The binder covers a mostly helical face of SpoIIAA, an anti-anti-sigma regulatory factor from the Chlorobium/Pelodictyon group. This surface has a patch of leucine, valine and other uncharged side chains, bordered by arginine, lysine and acidic residues.

Target sequence: MEFSVDTSAGVRVGVAILPERIDAASCAELQAAAAGWLKQTANLVFDCSGLDFIDSSGLGVLVSTLRKTIEQDGDLKLACLGMKASMLMELTKAKRLFSIHPDAVSAIAAFHGGVRQ

Starting binder, a 66-residue minibinder: SEESEESSEERKERVEKLKKKIYREIEKEGDNPVAREAAKKLLKLIFEDIEDEEVLERLLQRFLNN

The predicted pose of the binder on its target:
């Protein structure tokens, strides 16, 4: 999983590229990685462009990470959701919790305006 | 400014009202048993790991307002 910090917005925005699959076997690695990323910034973008499969375990890590960003007065934004991930988030109503964007650039830009939803 | 002390009981009551409102919305929109069960799993994830009720209240409000 690649992670970089973008400062072009005038605030620190961490951008993580998610792996192809997040399920019960792999979600602990994402959770541990996110704990490290949160030490660098509370403003996170998860780039989902390479994410092909996610289940309820993976969704749980996304919700837990969102909670932790909110604890630090930040946010977790999702970019480039594929069809399968989008359907899971619609079915579970998780779309109501997340700020969702077509690409990482627009997700990063959403931190510029101090967007609160 | 001089603020009234908010007891943890007052926040707990607001959180419980938010949870009840969310459950009512899920029952109305989620006639599909699969969708209803999936939404209940999400609520369980929100509720079980959050000790800070201020954070919980903000997440529940976000759920209701989006």
């Amino acid at each position: 999983m690649e992670f970089s910090v973008d400062t072009s917005a005038g605030v620190r925005v961490g951008v993580a590229i998610l792996p192809e699959r997040i399920d019960a076997a792999s979600c602990a690695e994402l959770q541990a990685a996110a704990a490290g990323w949160l030490k660098q910034t509370a403003n996170l973008v998860f780039d989902c462009s390479g994410l092909d499969f996610i289940d309820s375990s993976g969704l749980g890590v996304l919700v837990s990470t969102l909670r932790k960003t909110i604890e630090q007065d930040g946010d977790l934004k999702l970019a480039c959701l594929g069809m399968k991930a989008s359907m899971l988030m619609e079915l579970t109503k998780a779309k109501r919790l997340f700020s969702i964007h077509p690409d990482a650039v627009s997700a990063i830009a959403a931190f510029h305006g101090g967007v609160r939803q | 400014s001089e603020e009234s002390e908010e007891s943890s009981e007052e926040r707990k009551e607001r959180v419980e009202k938010l949870k009840k409102k969310i459950y009512r919305e899920i029952e109305k929109e989620g006639d599909n048993p699969v969708a209803r069960e999936a939404a209940k799993k999400l609520l369980k994830l929100i509720f079980e790991d959050i000790e800070d009720e201020e954070v919980l209240e903000r997440l529940l409000q976000r759920f209701l307002n989006n």

All structures and outcomes described here are computational predictions, and none has been measured in an experiment.

At the start, the binder's second helix lays A35, A38, A39, L42 and I46 along the target's L91 to L97 stretch. Its third helix meets target L66, R67, I70, R96 and L97, while E25 and E29 on its first helix pair with target R96 and K93. Each mutant is compared with the reference, the best design so far, and its mutations are carried forward only if it ranks higher.

## Mutant 1: V55N

With V55N, predicted affinity decreases. The valine, on the binder's third helix, packs against target I70 and E71. Asparagine adds a hydrogen bond to E71 but no longer touches I70, and binder L59 loses contact with target R67. An exposed hydrogen bond competes with water, so it may not repay the lost packing.

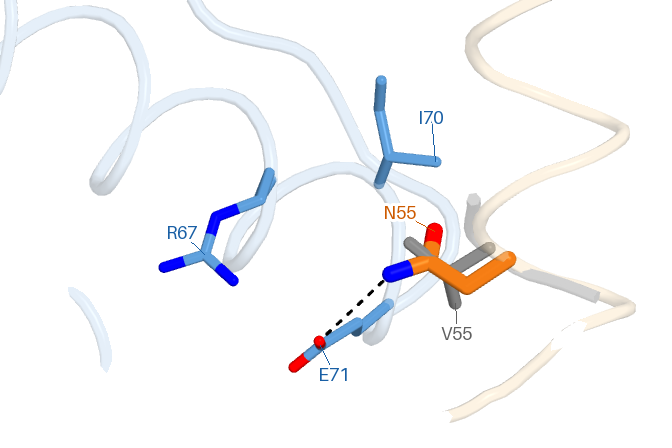
V55N near target R67, I70 and E71, with the old side chain gray, the new one orange and the target's residues blue. Only one of the repeated predictions is pictured each time, with dashes for its possible hydrogen bonds; only those that persist from model to model count as bonds in the text.

## Mutant 2: E25K/R62E

E25K/R62E ranks far lower, and no reliable binding arrangement emerges. In the reference, binder E25 forms a salt bridge with target R96. Binder R62, on the third helix, forms another with target D75, packs against target L97 and hydrogen-bonds to its backbone. Both mutations reverse a charge and would replace attraction with repulsion, although their effects cannot be separated.

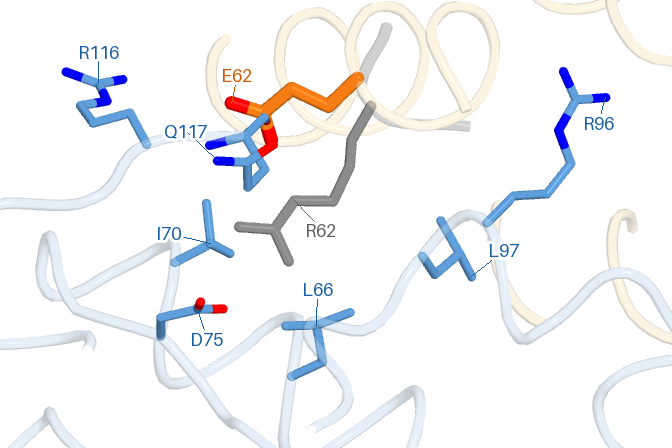
R62E, with the mutant laid onto the reference's pose, near target D75, R96 and L97.

## Mutant 3: R58D/R62M/N66E

This triple mutant is far inferior by the score, with its placement on the target uncertain. R58D puts an acid where the binder paired with target D73. R62M keeps a long side chain but removes the charge that suited target D75. N66E alters the binder's last residue, which hydrogen-bonds to the backbone of target R96. Any of these could contribute.

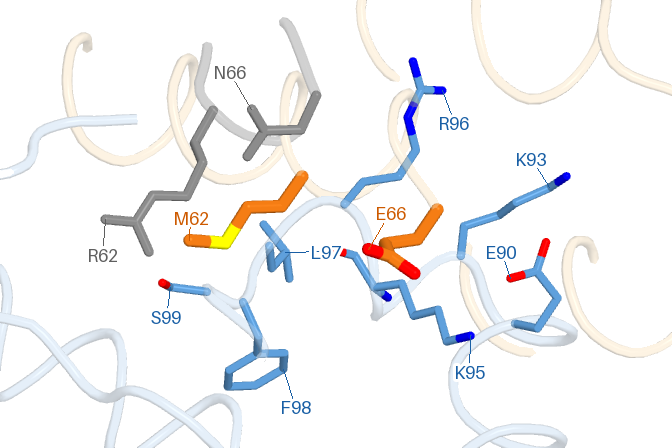
R62M and N66E, overlaid on the reference's pose, near target K93, R96, L97 and F98.

## Mutant 4: D49E/R58Y/R62I

Predicted affinity falls sharply for D49E/R58Y/R62I, and the complex cannot be modelled with confidence. Binder D49, on the second helix, only grazes target R67, so it has little contact to lose. The two binder arginines have more: tyrosine and isoleucine offer packing surface, but neither can form the salt bridges to target D73 and D75.

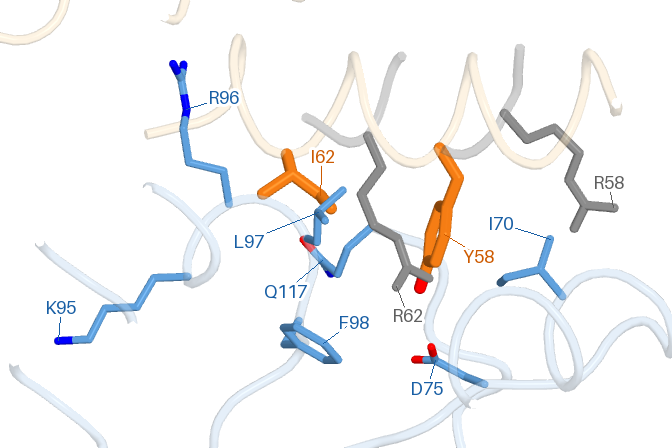
R62I and R58Y, superimposed on the reference's pose, near target I70, D75 and L97.

## Mutant 5: L64F

L64F ranks far below the reference and yields no trustworthy pose. This third-helix leucine has only a marginal contact with target R96, which does not explain so large a drop. One possibility is that the bulkier ring disturbs the binder's own packing, next to the interface residue F63.

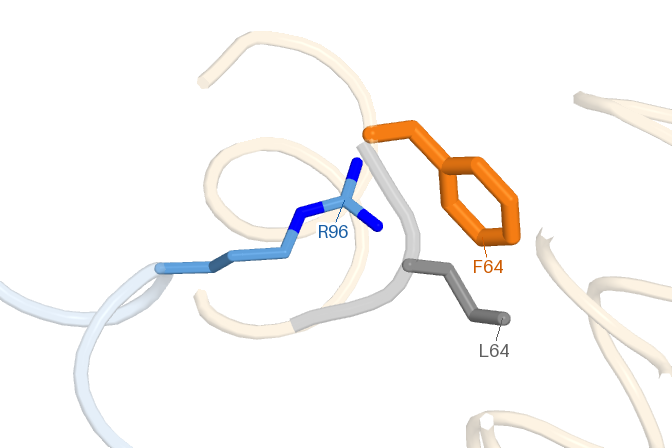
L64F beside target R96.

## Mutant 6: R62H

R62H alone brings a large decrease in predicted affinity, again without a dependable pose. Histidine is shorter than arginine and mostly neutral, so it is unlikely to bridge target D75 and the backbone of target L97. This mutant isolates binder position 62, and suggests that losing the arginine could be enough to account for mutants 2 to 4.

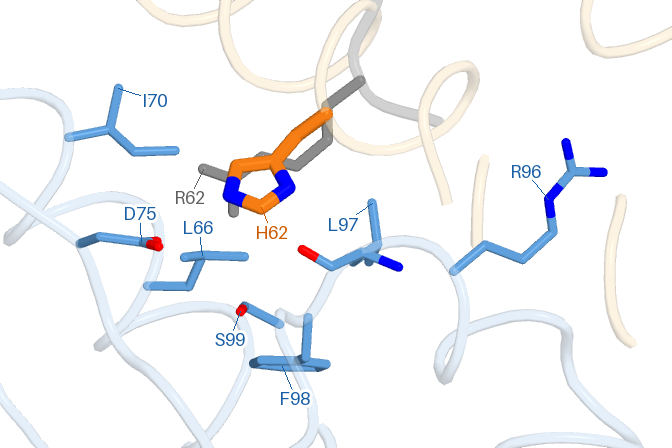
R62H among target L66, I70, D75 and L97.

## Mutant 7: E54V

E54V leaves the ranking essentially unchanged. Neither glutamate nor valine makes a lasting target contact from this position on the binder's third helix, which probably explains why so different a side chain is tolerated. The starting design remains the reference.

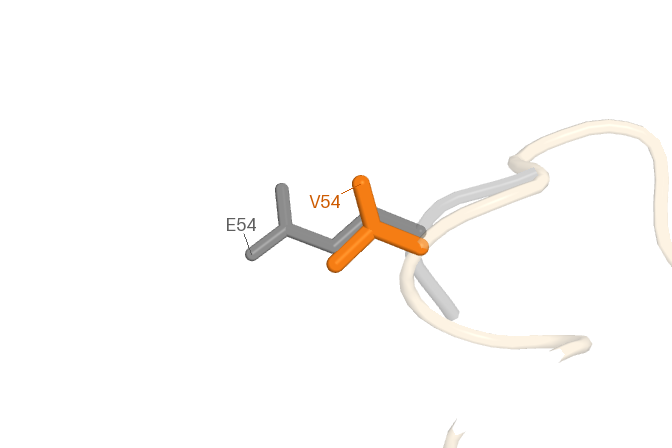
E54V, with no target residue close enough to be drawn.

## Mutant 8: L42S

Predicted affinity increases with L42S, which becomes the reference. The leucine, in the binder's second helix, packs against target T92 and A94, whereas serine scarcely reaches T92. Contacts between binder A38 and target T92, and between binder L59 and target R67, also disappear. These losses do not explain the gain, though the result hints that leucine fits this spot imperfectly.

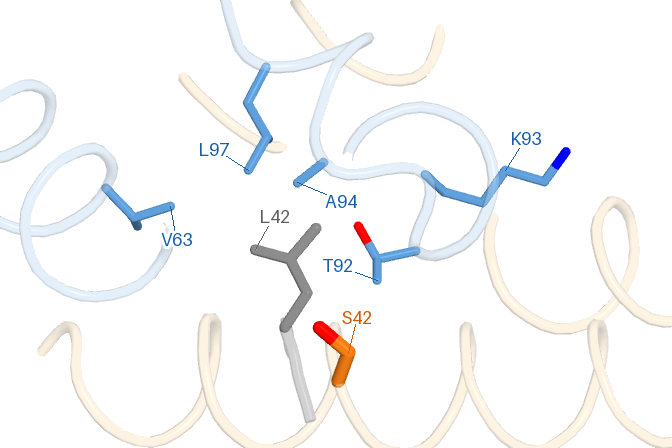
L42S facing target V63, T92, A94 and L97.

## Mutant 9: S42F/D49Q/V55T

S42F/D49Q/V55T is superior by the score, and all three mutations are carried forward. Binder F42 reaches target V63, T92, K93, A94 and L97, spanning a largely nonpolar patch that serine left open. Binder Q49 packs on target V63 and makes a backbone hydrogen bond with target R67. Binder T55, branched like valine, keeps target I70 but lets go of E71.

Elsewhere, binder A38 gains contacts with target L91 and T92, and binder L45 with target G60, while binder I46 and R58 lose packing on target V63 and I70, respectively. The ring is a plausible source of the gain, but it is not tested alone.

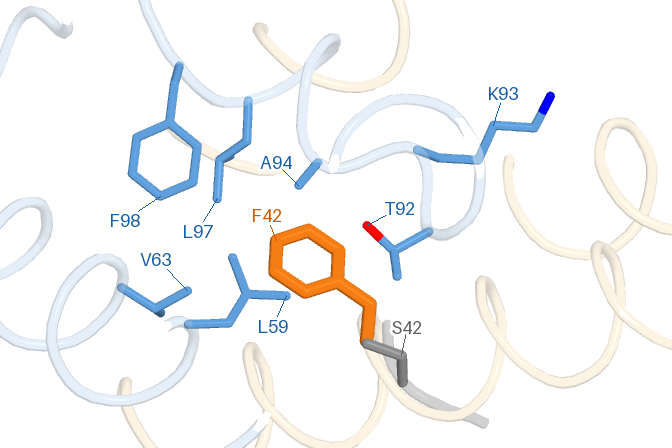
S42F surrounded by target L59, V63, T92, A94, L97 and F98.

## Mutant 10: I50T

I50T ranks lower than the reference. Both side chains pack on target R67 from the loop after the binder's second helix. Binder Q49 gains hydrogen bonds to the backbone of target G60 and S64, but binder L64 loses a backbone hydrogen bond with target R96. The contacts give no clear cause, though a nonpolar residue may better suit the aliphatic stem of R67.

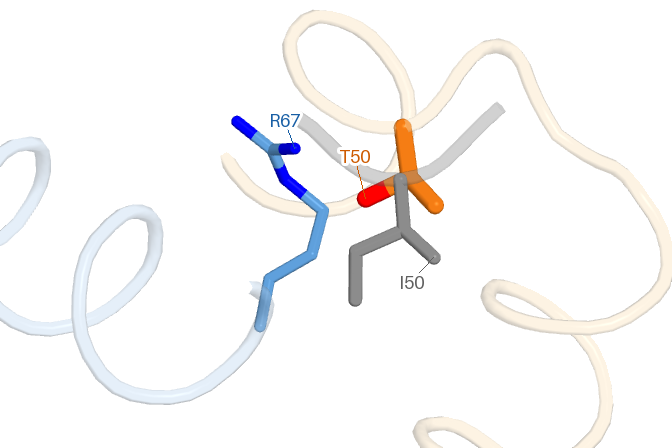
I50T against target R67.

## Mutant 11: L59I

Predicted affinity holds about steady with L59I. On the binder's third helix, either isomer packs against target L66, I70 and L97, so this nonpolar contact appears to accept both shapes. A new salt bridge from binder D31 to target K93 brings no clear benefit, and the leucine stays.

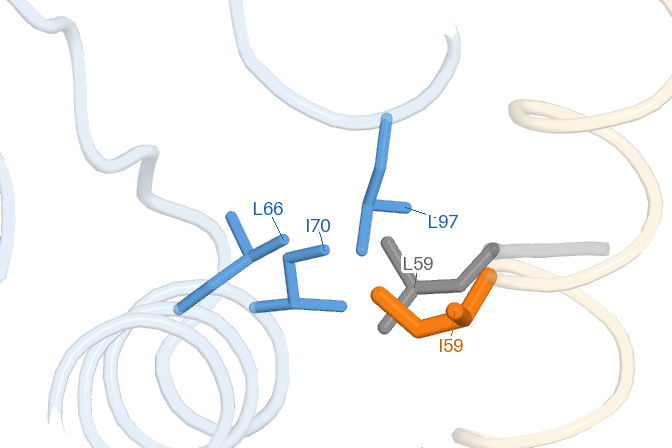
Binder L59I beside target L66, I70 and L97.

## Mutant 12: F42H/F63V

F42H/F63V is far inferior by the score, and its docking is unresolved. Binder position 42 takes a smaller, more polar ring in the patch around target V63 and L97. Binder position 63 loses the ring that lay against target K93 and R96. Both changes would reduce nonpolar coverage, but their shares in the drop are unknown.

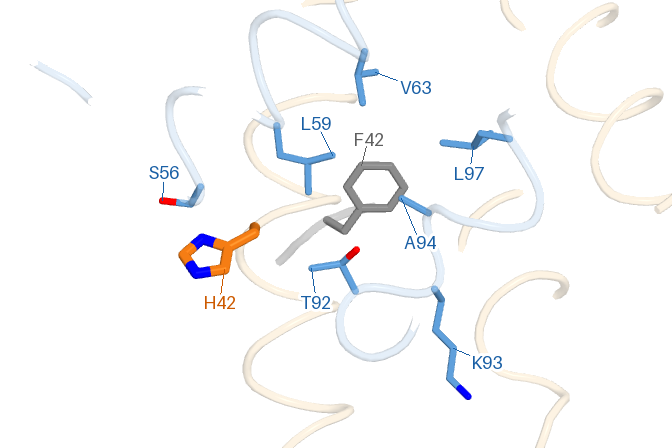
F42H near target L59, V63, T92, A94 and L97.

## Mutant 13: E29D/D52P/R58Q

The E29D/D52P/R58Q mutant ranks much lower, with no convincing bound structure. Aspartate at binder position 29 keeps the charge but may be too short to reach target K93. Binder D52 has no persistent target contact, yet proline could constrain the loop leading into the third helix. Binder R58 now only brushes target I70 and D73. No single cause can be assigned.

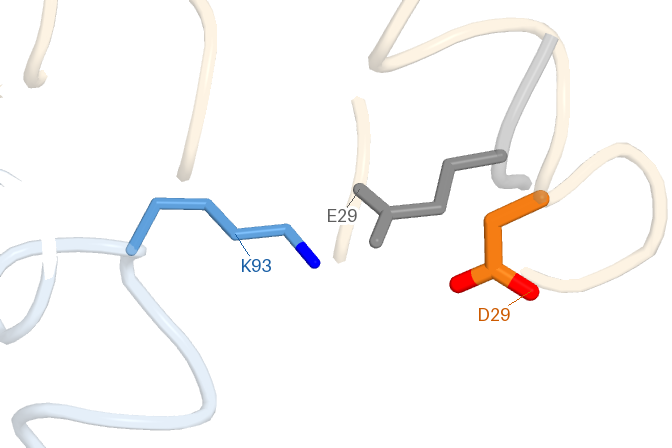
E29D, with the mutant placed on the reference's pose, near target K93.

## Mutant 14: A39S

A39S makes no appreciable difference to the score and is not kept. On the binder's second helix, serine retains alanine's packing on target K93 and adds a hydrogen bond to the backbone of target L91. Binder I26 also comes to touch K93. The cost of stripping water from the hydroxyl may offset the new bond.

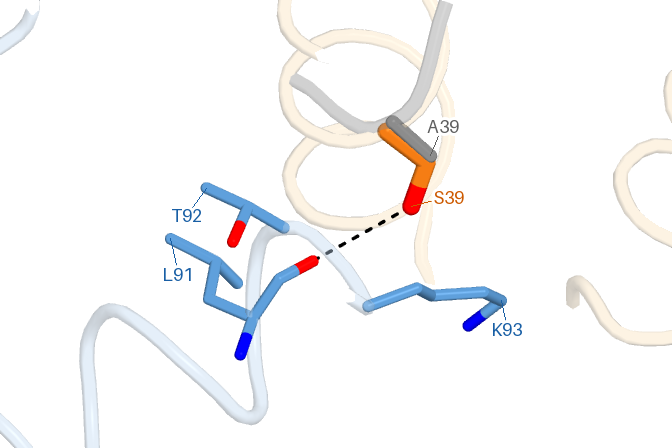
A39S beside target L91, T92 and K93.

## Mutant 15: A38V

A38V ranks level with the reference, so alanine remains. The larger side chain keeps target L91 but loses T92, which binder A39 picks up. Binder I46 gains target V63, and binder R58 hydrogen-bonds to the backbone of target I70. In exchange, binder F42 and I46 lose target L97, and binder L45 loses target G60. The added bulk seems merely to redistribute contacts.

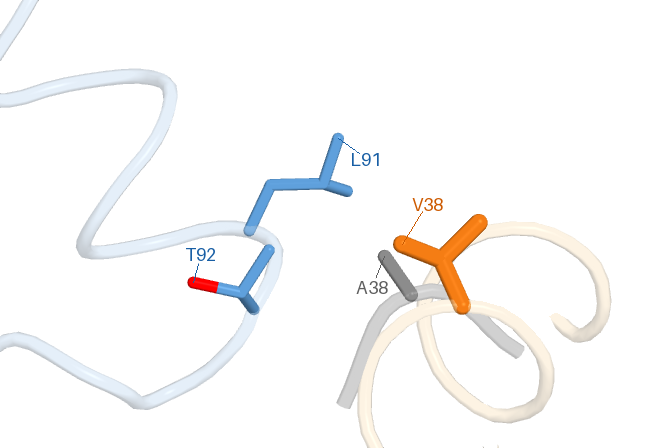
A38V next to target L91 and T92.

## Mutant 16: L45I/I50V

L45I/I50V raises predicted affinity and becomes the reference. On the binder's second helix, L45 touched target G60, whereas I45 packs against target S56, L59 and V63. Binder V50 keeps the contact with target R67 and, unlike threonine, stays nonpolar. Binder Q49 gains target S64 and binder T55 gains target R67, while binder L59 loses target I70. The broader packing of I45 may drive the improvement, but the two mutations are only seen together.

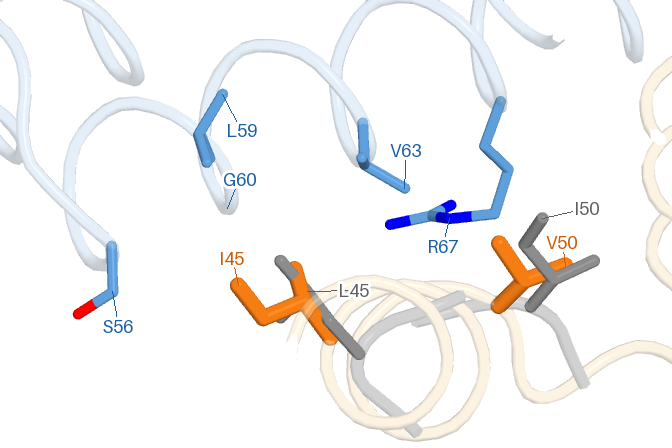
L45I and I50V along target S56, L59, G60, V63 and R67.

## Mutant 17: T55Y/R62V/F63I

Predicted affinity drops steeply with T55Y/R62V/F63I, leaving no credible pose. A bulky tyrosine replaces the binder's compact contact with target R67 and E71. Valine cannot pair with target D75, and isoleucine removes the ring lying on target K93, R96 and L97. Given the result for R62H, losing the arginine may suffice, so little can be concluded about the other two mutations.

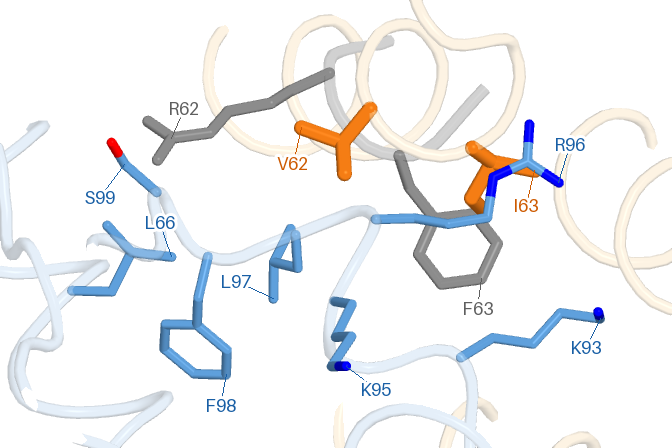
R62V and F63I, overlaid on the reference's pose, near target L66, K93, R96 and L97.

## Mutant 18: F42L/Q49D

F42L/Q49D ranks far lower. Binder L42 still touches target L59, T92 and A94, but not V63, L97 or F98. Binder D49 keeps the backbone hydrogen bond with target R67 and adds a salt bridge to it, yet gives up packing on target G60, V63 and S64. Binder I45 shifts from target L59 to G60, binder L59 loses target L97, and binder D52 approaches the like-charged target E71.

The new salt bridge does not rescue this mutant. Restoring both starting residues together supports the value of the F42 and Q49 pair without telling them apart.

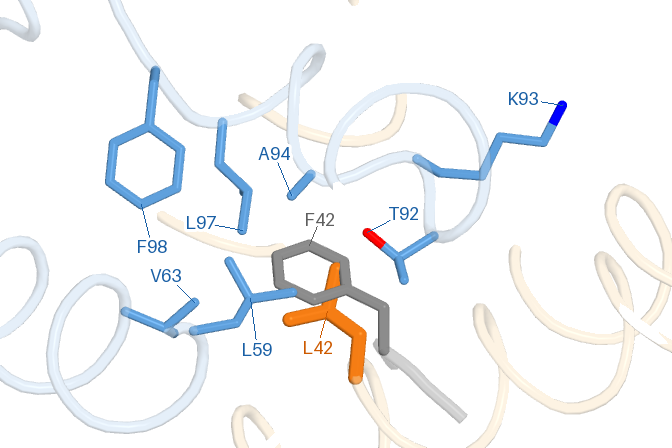
F42L facing target L59, V63, T92, A94, L97 and F98.

## The resulting design

The best design is mutant 16, which differs from the start by L42F/L45I/D49Q/I50V/V55T. It ranks far higher than the starting binder, and its interface is predicted with confidence.

Final sequence: SEESEESSEERKERVEKLKKKIYREIEKEGDNPVAREAAKKFLKIIFEQVEDEETLERLLQRFLNN

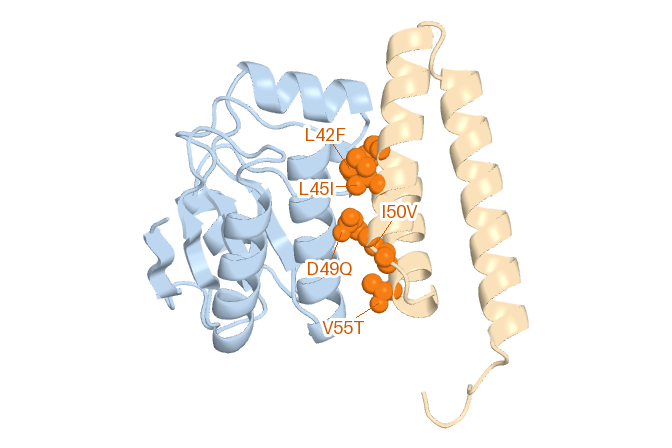
The whole final complex, with the target pale blue, the binder pale orange and the side chains that differ from the start as orange spheres.

## What this target wants

The predictions favor broad nonpolar coverage of target L59, V63, T92, A94, L97 and F98. In the best design, an aromatic ring at binder position 42 provides it, supported by aliphatic side chains at 45, 46 and 59. Glutamine at binder 49 and a nonpolar residue at 50 extend the interface to target S64 and R67. Small residues suffice at binder 38 and 39, and a compact, branched one appears to suit 55.

Around this patch, the clearest preference is for arginine at binder position 62, linking target D75 to the backbone of target L97. Every mutant that replaces it ranks far lower. Binder E25 and E29, opposite target R96 and K93, and the ring of binder F63 also seem worth keeping, though they are only changed alongside other residues.

The predictions argue against phenylalanine at binder position 64, threonine at 50 and asparagine at 55, and against trading packing for an extra hydrogen bond or salt bridge.